Side-chain changes in a minibinder against a MarR-type helix-turn-helix protein

The target was an HTH marR-type domain-containing protein from Gammaproteobacteria, or possibly one domain of it.

Target sequence: MITHADISERIALRRLAQSIGEIREASSDLTLQAAHMFLLIAVQPGITSKEIIRETGFSQSSCSRNLAMLSKIHRLGKPGLDLVTAEEDPAERRRKALRLTSKGKELAARLADIHK

Starting binder sequence: SKMTKKEKRNGAIVAAKDIISMTKFELRKAKKKADKKIFKKALKEMQNILKALESGKVSLKDIEKMAKKYEKKYGSLPELKEAIELFMAVFALP

Co-folded model of the target and the binder:
Amino acid sequence: MITHADISERIALRRLAQSIGEIREASSDLTLQAAHMFLLIAVQPGITSKEIIRETGFSQSSCSRNLAMLSKIHRLGKPGLDLVTAEEDPAERRRKALRLTSKGKELAARLADIHK
Amino acid sequence: SKMTKKEKRNGAIVAAKDIISMTKFELRKAKKKADKKIFKKALKEMQNILKALESGKVSLKDIEKMAKKYEKKYGSLPELKEAIELFMAVFALP
């Protein structure tokens, strides 16, 4: 017999599935690690790749590759998703703050709207 | 345990918002005119039901009547079927 708790759980899981669907609609090739990084940047504007590595345990090479995919222009000249951009720190040029682009903010807003 | 009318109303609000969110997603994805038309109608009608729920001025009995009409119209849409079933299940709880 279905209960109130069962209905609440199923709605929560549907919202999560819809969130994954929104991310996949933005890119069918997006890895789970790249989606994780996107969300960390969305939650903490100004986070650095070093901080992401510390929080997630991702390797530097994996983090760099996924960040390039999320960015507008990759090091190899291939177009990225244009969801994330790097901002130079005026006080320390080697430390780059990661932020969402306008396209990234639109995706983040749709994801947030699913869960309110 | 039994739900209060307030708890039932809140559960219905949550489920209605779920349908609205899912319908917005499907409307944005839709390519065919017929699909856009049906999802626009489904969205507007559930927004009306949500307004009625949030107003507190419409009884749960009348909300359930609106919900049954909604299910009859849109309950066979594969994209919305499960969300509509969950919404209807709120009114079946003791």

All structures and binding effects described here were computed, and none was measured.

The first variant of the starting design, the initial baseline, combined p.Phe25Val and p.Leu93Glu. Phe25, in the binder's first helix, had rested on target Gly21 and Glu22, and Leu93, in its C-terminal loop, on target Thr3, His4 and Ile7. If tested, the variant would be expected to come out behind the baseline. It could not be placed reliably on the target. A smaller side chain at one site and a charge at the other could each have weakened nonpolar contact.

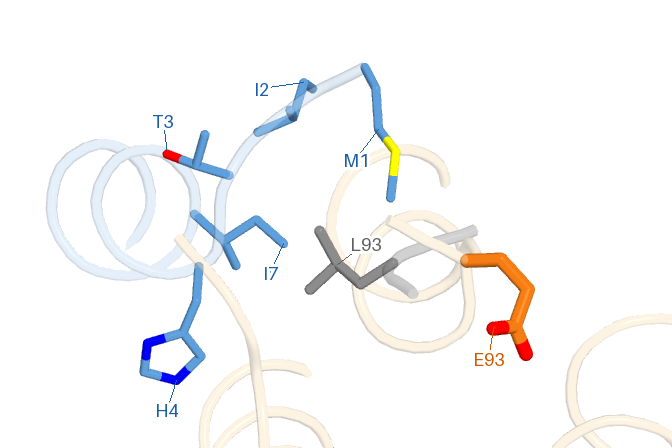
The p.Leu93Glu change near target Thr3, His4 and Ile7, with the old side chain gray, the new one orange and target residues blue. Throughout, dashed lines are the polar contacts of just the one model drawn; the description keeps to bonds found in a majority of the models.

The change p.Lys24Arg replaced a first-helix lysine that only grazed target Asp113. The predicted complex was about as tight as the baseline's. The arginine made no lasting contact with the target, suggesting that this position lay at the margin of the interface.

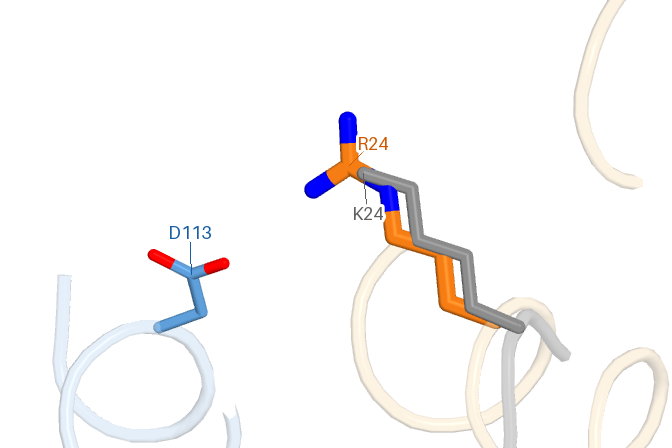
The p.Lys24Arg change beside target Asp113.

In the same helix, p.Asp18Val removed an aspartate that lay against target Ile11 and formed a salt bridge with target Arg14. When it was introduced, predicted binding improved. The valine sat against target Arg14 and Arg15. Arginine has a hydrocarbon stem beneath its charged tip, and covering these stems may have been worth more than the ion pair. This variant became the baseline.

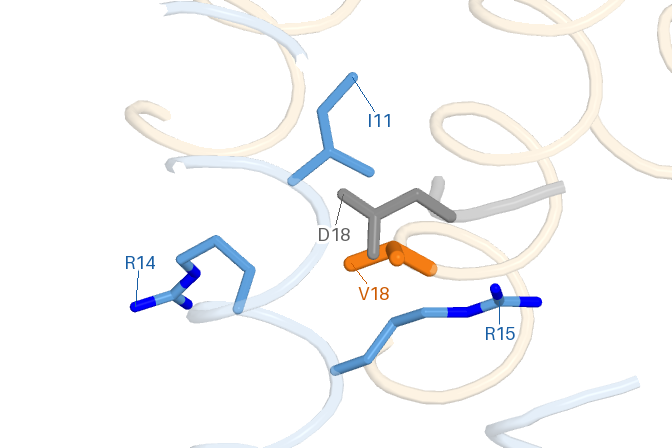
The p.Asp18Val change with target Ile11, Arg14 and Arg15.

The change p.Phe25Asn altered a ring that now spanned target Gly21, Glu22 and Glu25. Given this change, the binder was predicted to bind far worse. No dependable binding arrangement emerged. Glycine leaves an open patch on a helix that a broad ring can cover, and a small polar amide probably could not do the same.

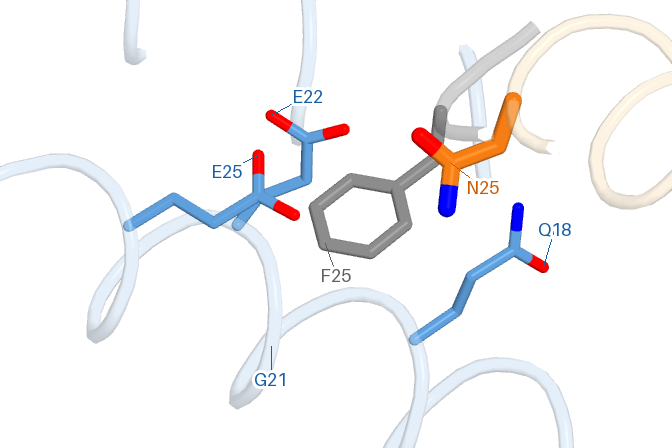
The p.Phe25Asn change with target Gln18, Gly21, Glu22 and Glu25.

Further along the first helix, p.Arg28Glu was paired with p.Lys29Ala. Binder Arg28 had formed a salt bridge with target Glu22 while lying against the like-charged target Arg110, and binder Lys29 had touched target Glu25. The variant was expected to fall behind the baseline. Its position on the target was uncertain. Repulsion between the new glutamate and target Glu22 was a plausible cause, although the shortened side chain at 29 may have contributed.

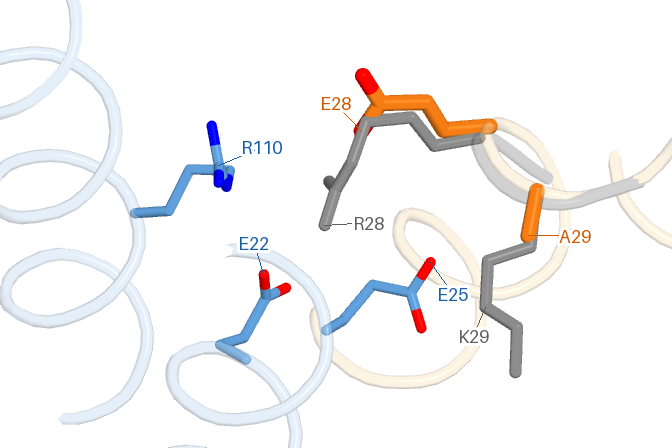
The p.Arg28Glu and p.Lys29Ala changes, laid onto the earlier design's pose, with target Glu22, Glu25 and Arg110.

The change p.Val14Asp replaced a first-helix valine that rested against target Arg15. The modelled complex was tighter than the baseline's. The aspartate formed a salt bridge with that arginine and also contacted target Ile11. Unlike position 18, this site appeared to reward an acid, perhaps because it was well placed to meet the arginine's charged tip. The change was carried forward alongside p.Asp18Val.

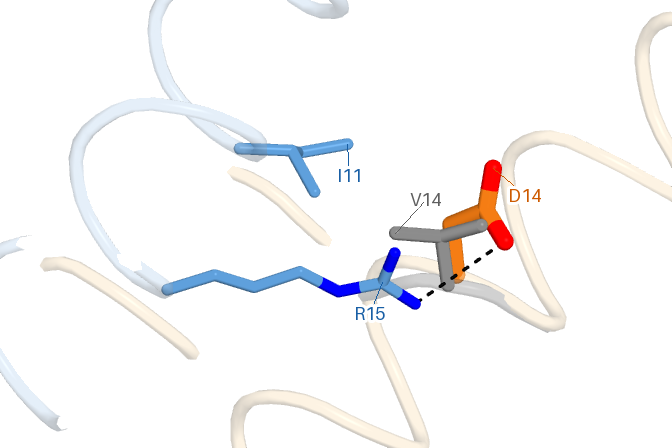
The p.Val14Asp change with target Ile11 and Arg15.

In the binder's fourth helix, p.Leu86Tyr replaced a leucine that lay against target Arg10. With it in place, predicted binding declined sharply. The tyrosine kept that contact and added a hydrogen bond to the same arginine, so the contacts alone did not explain the loss. A long, rigid ring may have fitted poorly in a space suited to leucine.

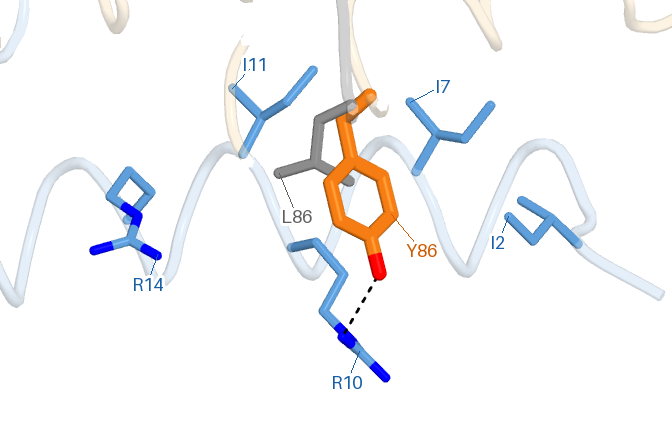
The p.Leu86Tyr change with target Ile7, Arg10, Ile11 and Arg14.

The next variant joined p.Asp14Glu and p.Met22Leu in the first helix. Binder Asp14 had engaged target Ile11 and Arg15, and binder Met22 had lain across target Arg14 and Gln18. The binder was predicted to bind much as before. Glu14 preserved the contacts of the aspartate, including the salt bridge, whereas Leu22 only brushed target Gln18. Elsewhere, binder Lys17 reached target Lys116, and binder Val18 gained a backbone hydrogen bond with target Gln18. Either acid seemed to serve at 14, and the baseline was kept.

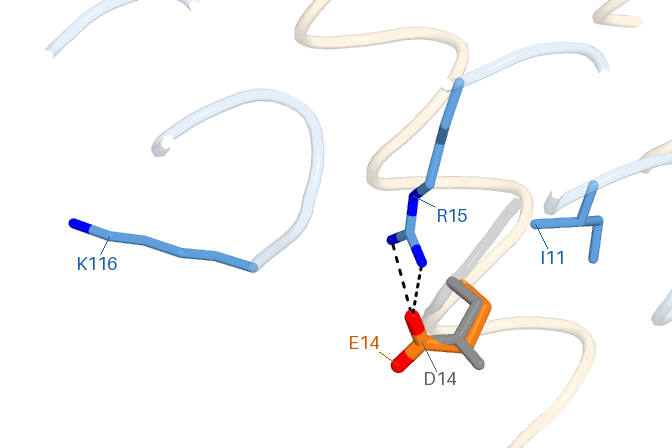
The p.Asp14Glu change with target Ile11, Arg15 and Lys116.

The changes p.Lys29Leu and p.Glu82Arg were made together. Binder Lys29 had contacted target Glu25, and Glu82, in the fourth helix, had formed salt bridges with target Arg10 and Arg14. The variant was expected to come out level with the baseline. Leu29 still touched target Glu25, but Arg82 scarcely reached target Arg14, and binder Met22 lost contact with that residue. The lost salt bridges may have been worth little, as is common for exposed ion pairs, unless the leucine offset their loss.

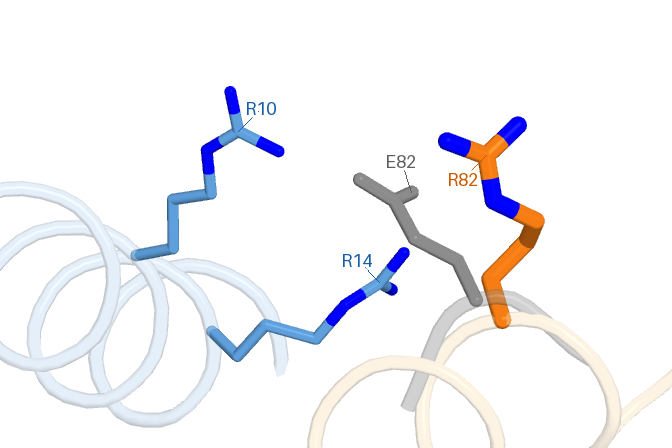
The p.Glu82Arg change with target Arg10 and Arg14.

Another variant combined p.Lys17Gln and p.Ala89Phe. Lys17, in the first helix, had made glancing contact with target Arg15 and Lys116, while Ala89, in the fourth, sat against target Ile7. The computed complex was looser than the baseline's. Gln17 hydrogen-bonded to target Arg15, and Phe89 touched target Ile2 as well as Ile7. These added contacts did not account for the decline. The ring may have crowded the interface, but neither change was made alone.

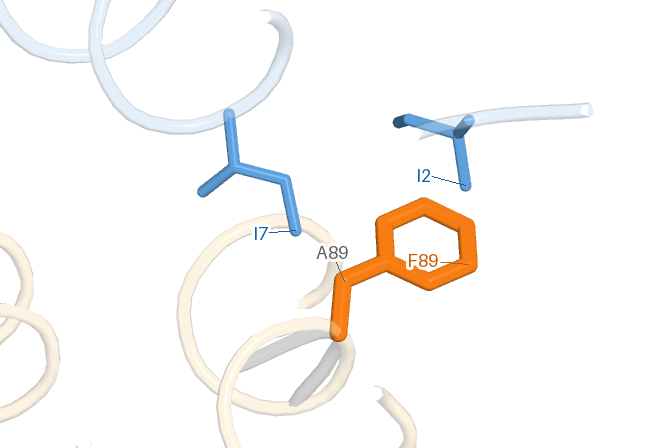
The p.Ala89Phe change with target Ile2 and Ile7.

The change p.Ala89Met revisited the alanine facing target Ile7. When it was introduced, predicted binding held steady. Methionine kept the contact, and binder Pro94 gained a backbone hydrogen bond with target His4. A longer, flexible side chain apparently fitted here without offering an advantage.

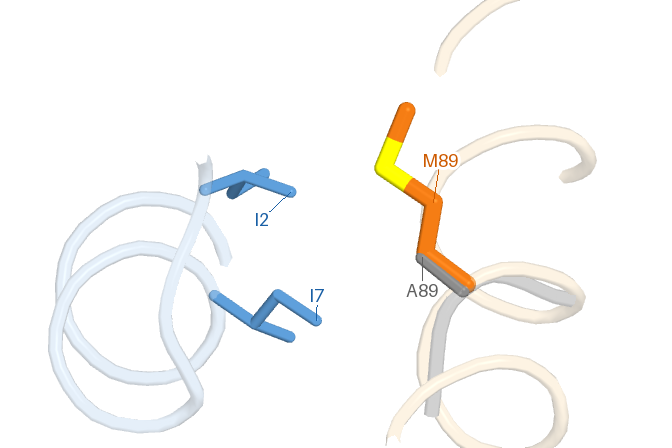
The p.Ala89Met change with target Ile2 and Ile7.

The change p.Lys29Arg exchanged one basic residue for another opposite target Glu25. The binder was predicted to bind essentially no differently. Arginine retained the contact and added a salt bridge to that glutamate. Since leucine had also been accepted here in a paired change, charge at this position seemed to matter little.

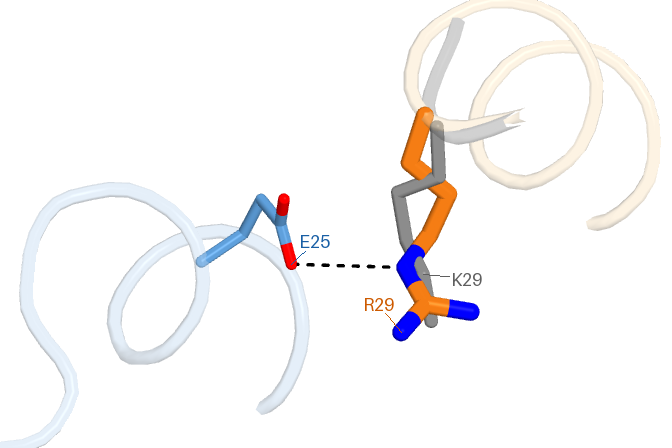
The p.Lys29Arg change beside target Glu25.

Two neighbors in the first helix were replaced in p.Ser21Glu and p.Met22Glu. Binder Ser21 had only skimmed target Gln18, Asp113 and Ile114, while Met22 lay on target Arg14 and Gln18. If tested, this variant would be expected to come out ahead of the baseline. Binder Glu21 settled against target Asp113 and Ile114, and binder Glu22 formed a salt bridge with target Arg14 while still touching Gln18. Binder Leu86 also gained contact with target Arg14. Longer reach at 21 or the added negative charge may have helped, but their shares could not be separated. Both changes entered the baseline.

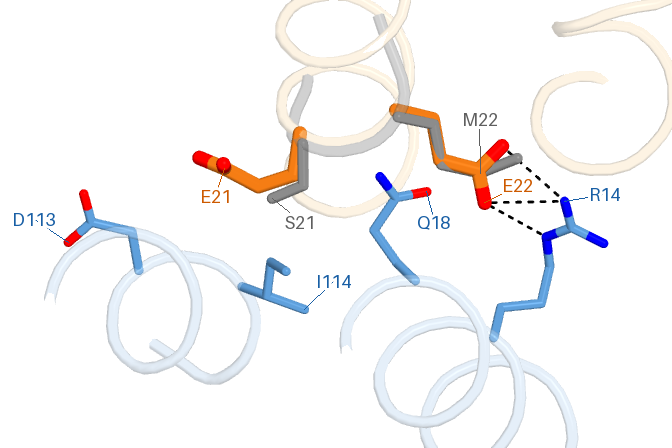
The p.Ser21Glu and p.Met22Glu changes with target Arg14, Gln18, Asp113 and Ile114.

The pair p.Glu22Arg and p.Phe25Arg followed. Binder Glu22 had engaged target Arg14 and Gln18, and Phe25 had covered target Gln18, Gly21, Glu22 and Glu25. The modelled complex was far looser than the baseline's. Arg22 retained only the Gln18 contact, while Arg25 formed salt bridges with target Glu22 and Glu25 but left Gly21 uncovered. Binder Glu21 gained a backbone hydrogen bond with target Gln18 and came close to the like-charged target Asp113. The new ion pairs probably could not replace the ring, and a positive charge near target Arg14 may have added to the cost.

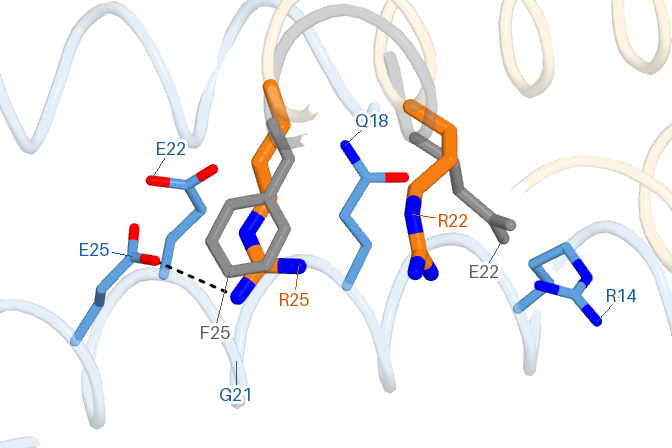
The p.Glu22Arg and p.Phe25Arg changes with target Arg14, Gln18, Gly21, Glu22 and Glu25.

The change p.Leu86Asn replaced a leucine that by now nestled among target Ile7, Arg10, Ile11 and Arg14. On its introduction, predicted binding fell steeply. The binder could no longer be positioned with confidence. Asparagine is close to leucine in size but polar, so the site probably needed a nonpolar surface as well as the shape suggested by the tyrosine variant.

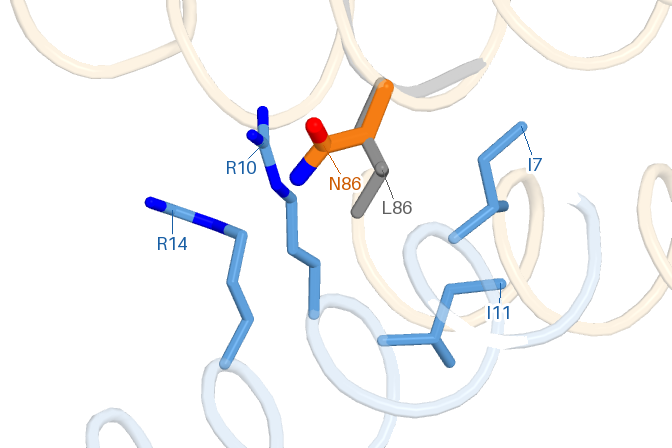
The p.Leu86Asn change, laid onto the earlier design's pose, with target Ile7, Arg10, Ile11 and Arg14.

The changes p.Phe25Lys and p.Leu86Tyr were then combined. The phenylalanine had covered the patch around target Gly21, and the leucine had contacted target Ile7, Ile11 and the nearby arginines. This binder was predicted to bind far worse. No trustworthy arrangement of the complex was found. Tyrosine at 86 had been costly by itself on an earlier baseline, so the effect of the lysine could not be judged separately.

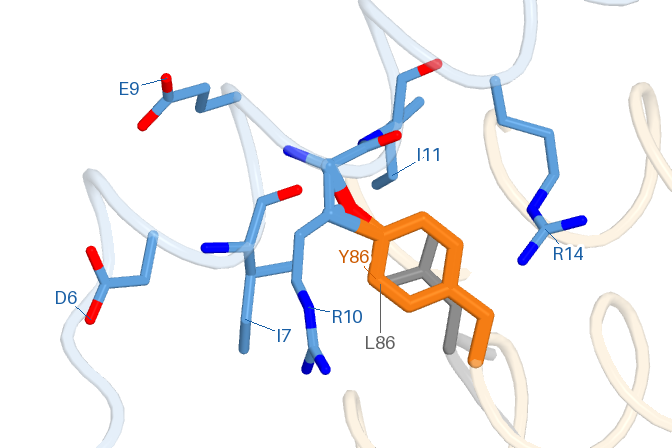
The p.Leu86Tyr change with target Ile7, Arg10, Ile11 and Arg14.

The change p.Gly11Leu added a side chain in the first helix, where glycine had made only faint contact with target Ile11. The variant was expected to come out ahead of the baseline. The leucine fitted against target His4, Ile7, Ser8 and Ile11. It probably filled a vacant space over the two isoleucines and may also have steadied the binder's helix, since leucine favors helices more than glycine does. It was carried into the baseline.

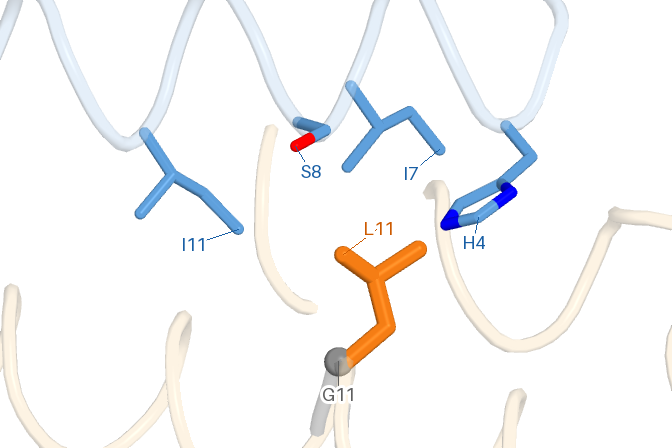
The p.Gly11Leu change with target His4, Ile7, Ser8 and Ile11.

The change p.Glu22Asp shortened the binder acid that paired with target Arg14 and touched target Gln18. The predicted complex differed little in tightness from the baseline's. Aspartate kept both interactions and added a hydrogen bond to Gln18. Binder Val18 also gained a backbone hydrogen bond with target Gln18, while binder Phe25 lost contact with that residue and binder Glu21 with target Asp113. These small gains and losses may have cancelled.

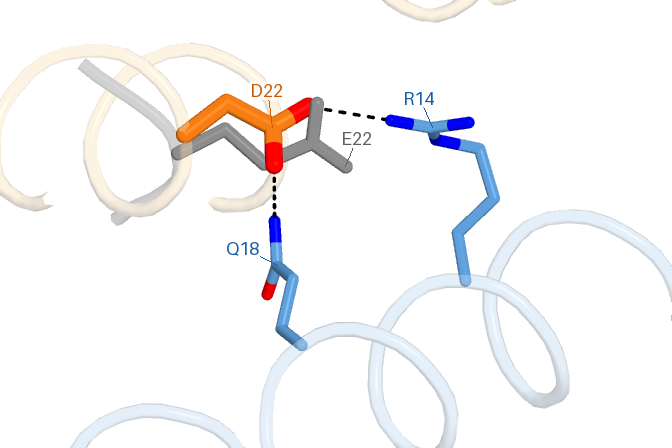
The p.Glu22Asp change with target Arg14 and Gln18.

The change p.Glu22Ile removed the charge from the same binder glutamate, the partner of target Arg14 and Gln18. When it was introduced, predicted binding stayed about the same. Isoleucine lay against target Arg14, with neither the salt bridge nor the Gln18 contact. An acid therefore seemed dispensable here, which hinted, without proving it, that position 21 had supplied much of the earlier paired gain.

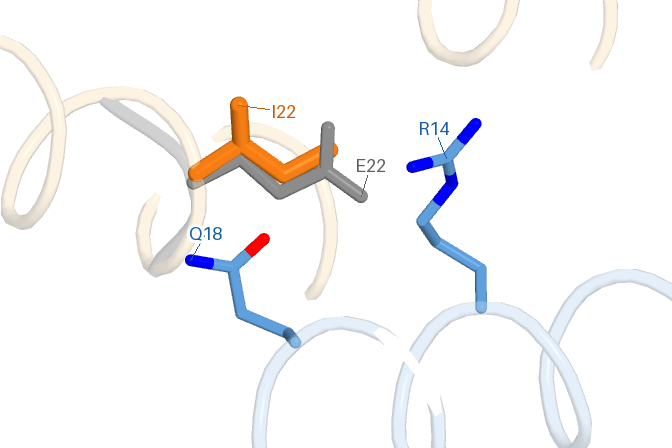
The p.Glu22Ile change with target Arg14 and Gln18.

The best design overall carried p.Gly11Leu, p.Val14Asp, p.Asp18Val, p.Ser21Glu and p.Met22Glu, all in the first helix. It was predicted to bind far better than the starting design, and its interface was modelled with confidence.

Final binder sequence: SKMTKKEKRNLAIDAAKVIIEETKFELRKAKKKADKKIFKKALKEMQNILKALESGKVSLKDIEKMAKKYEKKYGSLPELKEAIELFMAVFALP

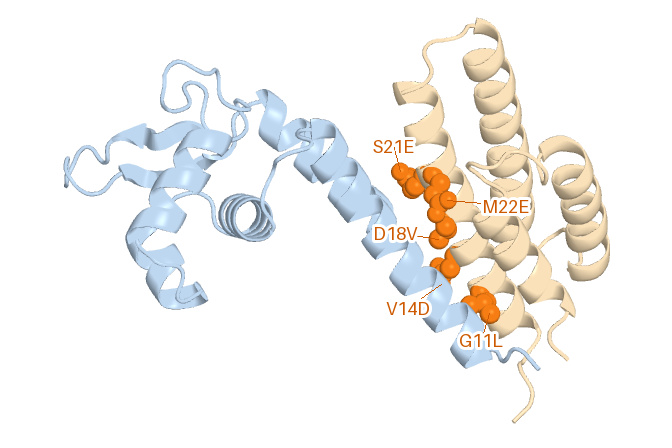
The whole final complex, with the target pale blue, the binder pale orange and the side chains that differ from the start as orange spheres.

Taken together, the predictions favored a binder that covered two patches of the target with well-fitted nonpolar side chains. One, formed by target Ile7, Ile11 and the stems of the neighboring arginines, favored leucine at binder positions 11 and 86 and valine at 18. The other, around target Gly21, favored phenylalanine at binder position 25. Among polar residues, the predictions favored an acid at 14 facing target Arg15 and, with less certainty, glutamate at 21 reaching target Asp113 and Ile114. Binder Arg28 and Leu93 seemed worth keeping, although each had been replaced only together with another residue.

Binder positions 22, 24, 29 and 82 appeared more permissive, and 89 accepted alanine or methionine. The predictions argued against tyrosine or asparagine at 86, against giving up the ring at 25 and, more tentatively, against a bulky ring at 89. Above all, they disfavored trading close nonpolar fit at 25 or 86 for an extra hydrogen bond or salt bridge.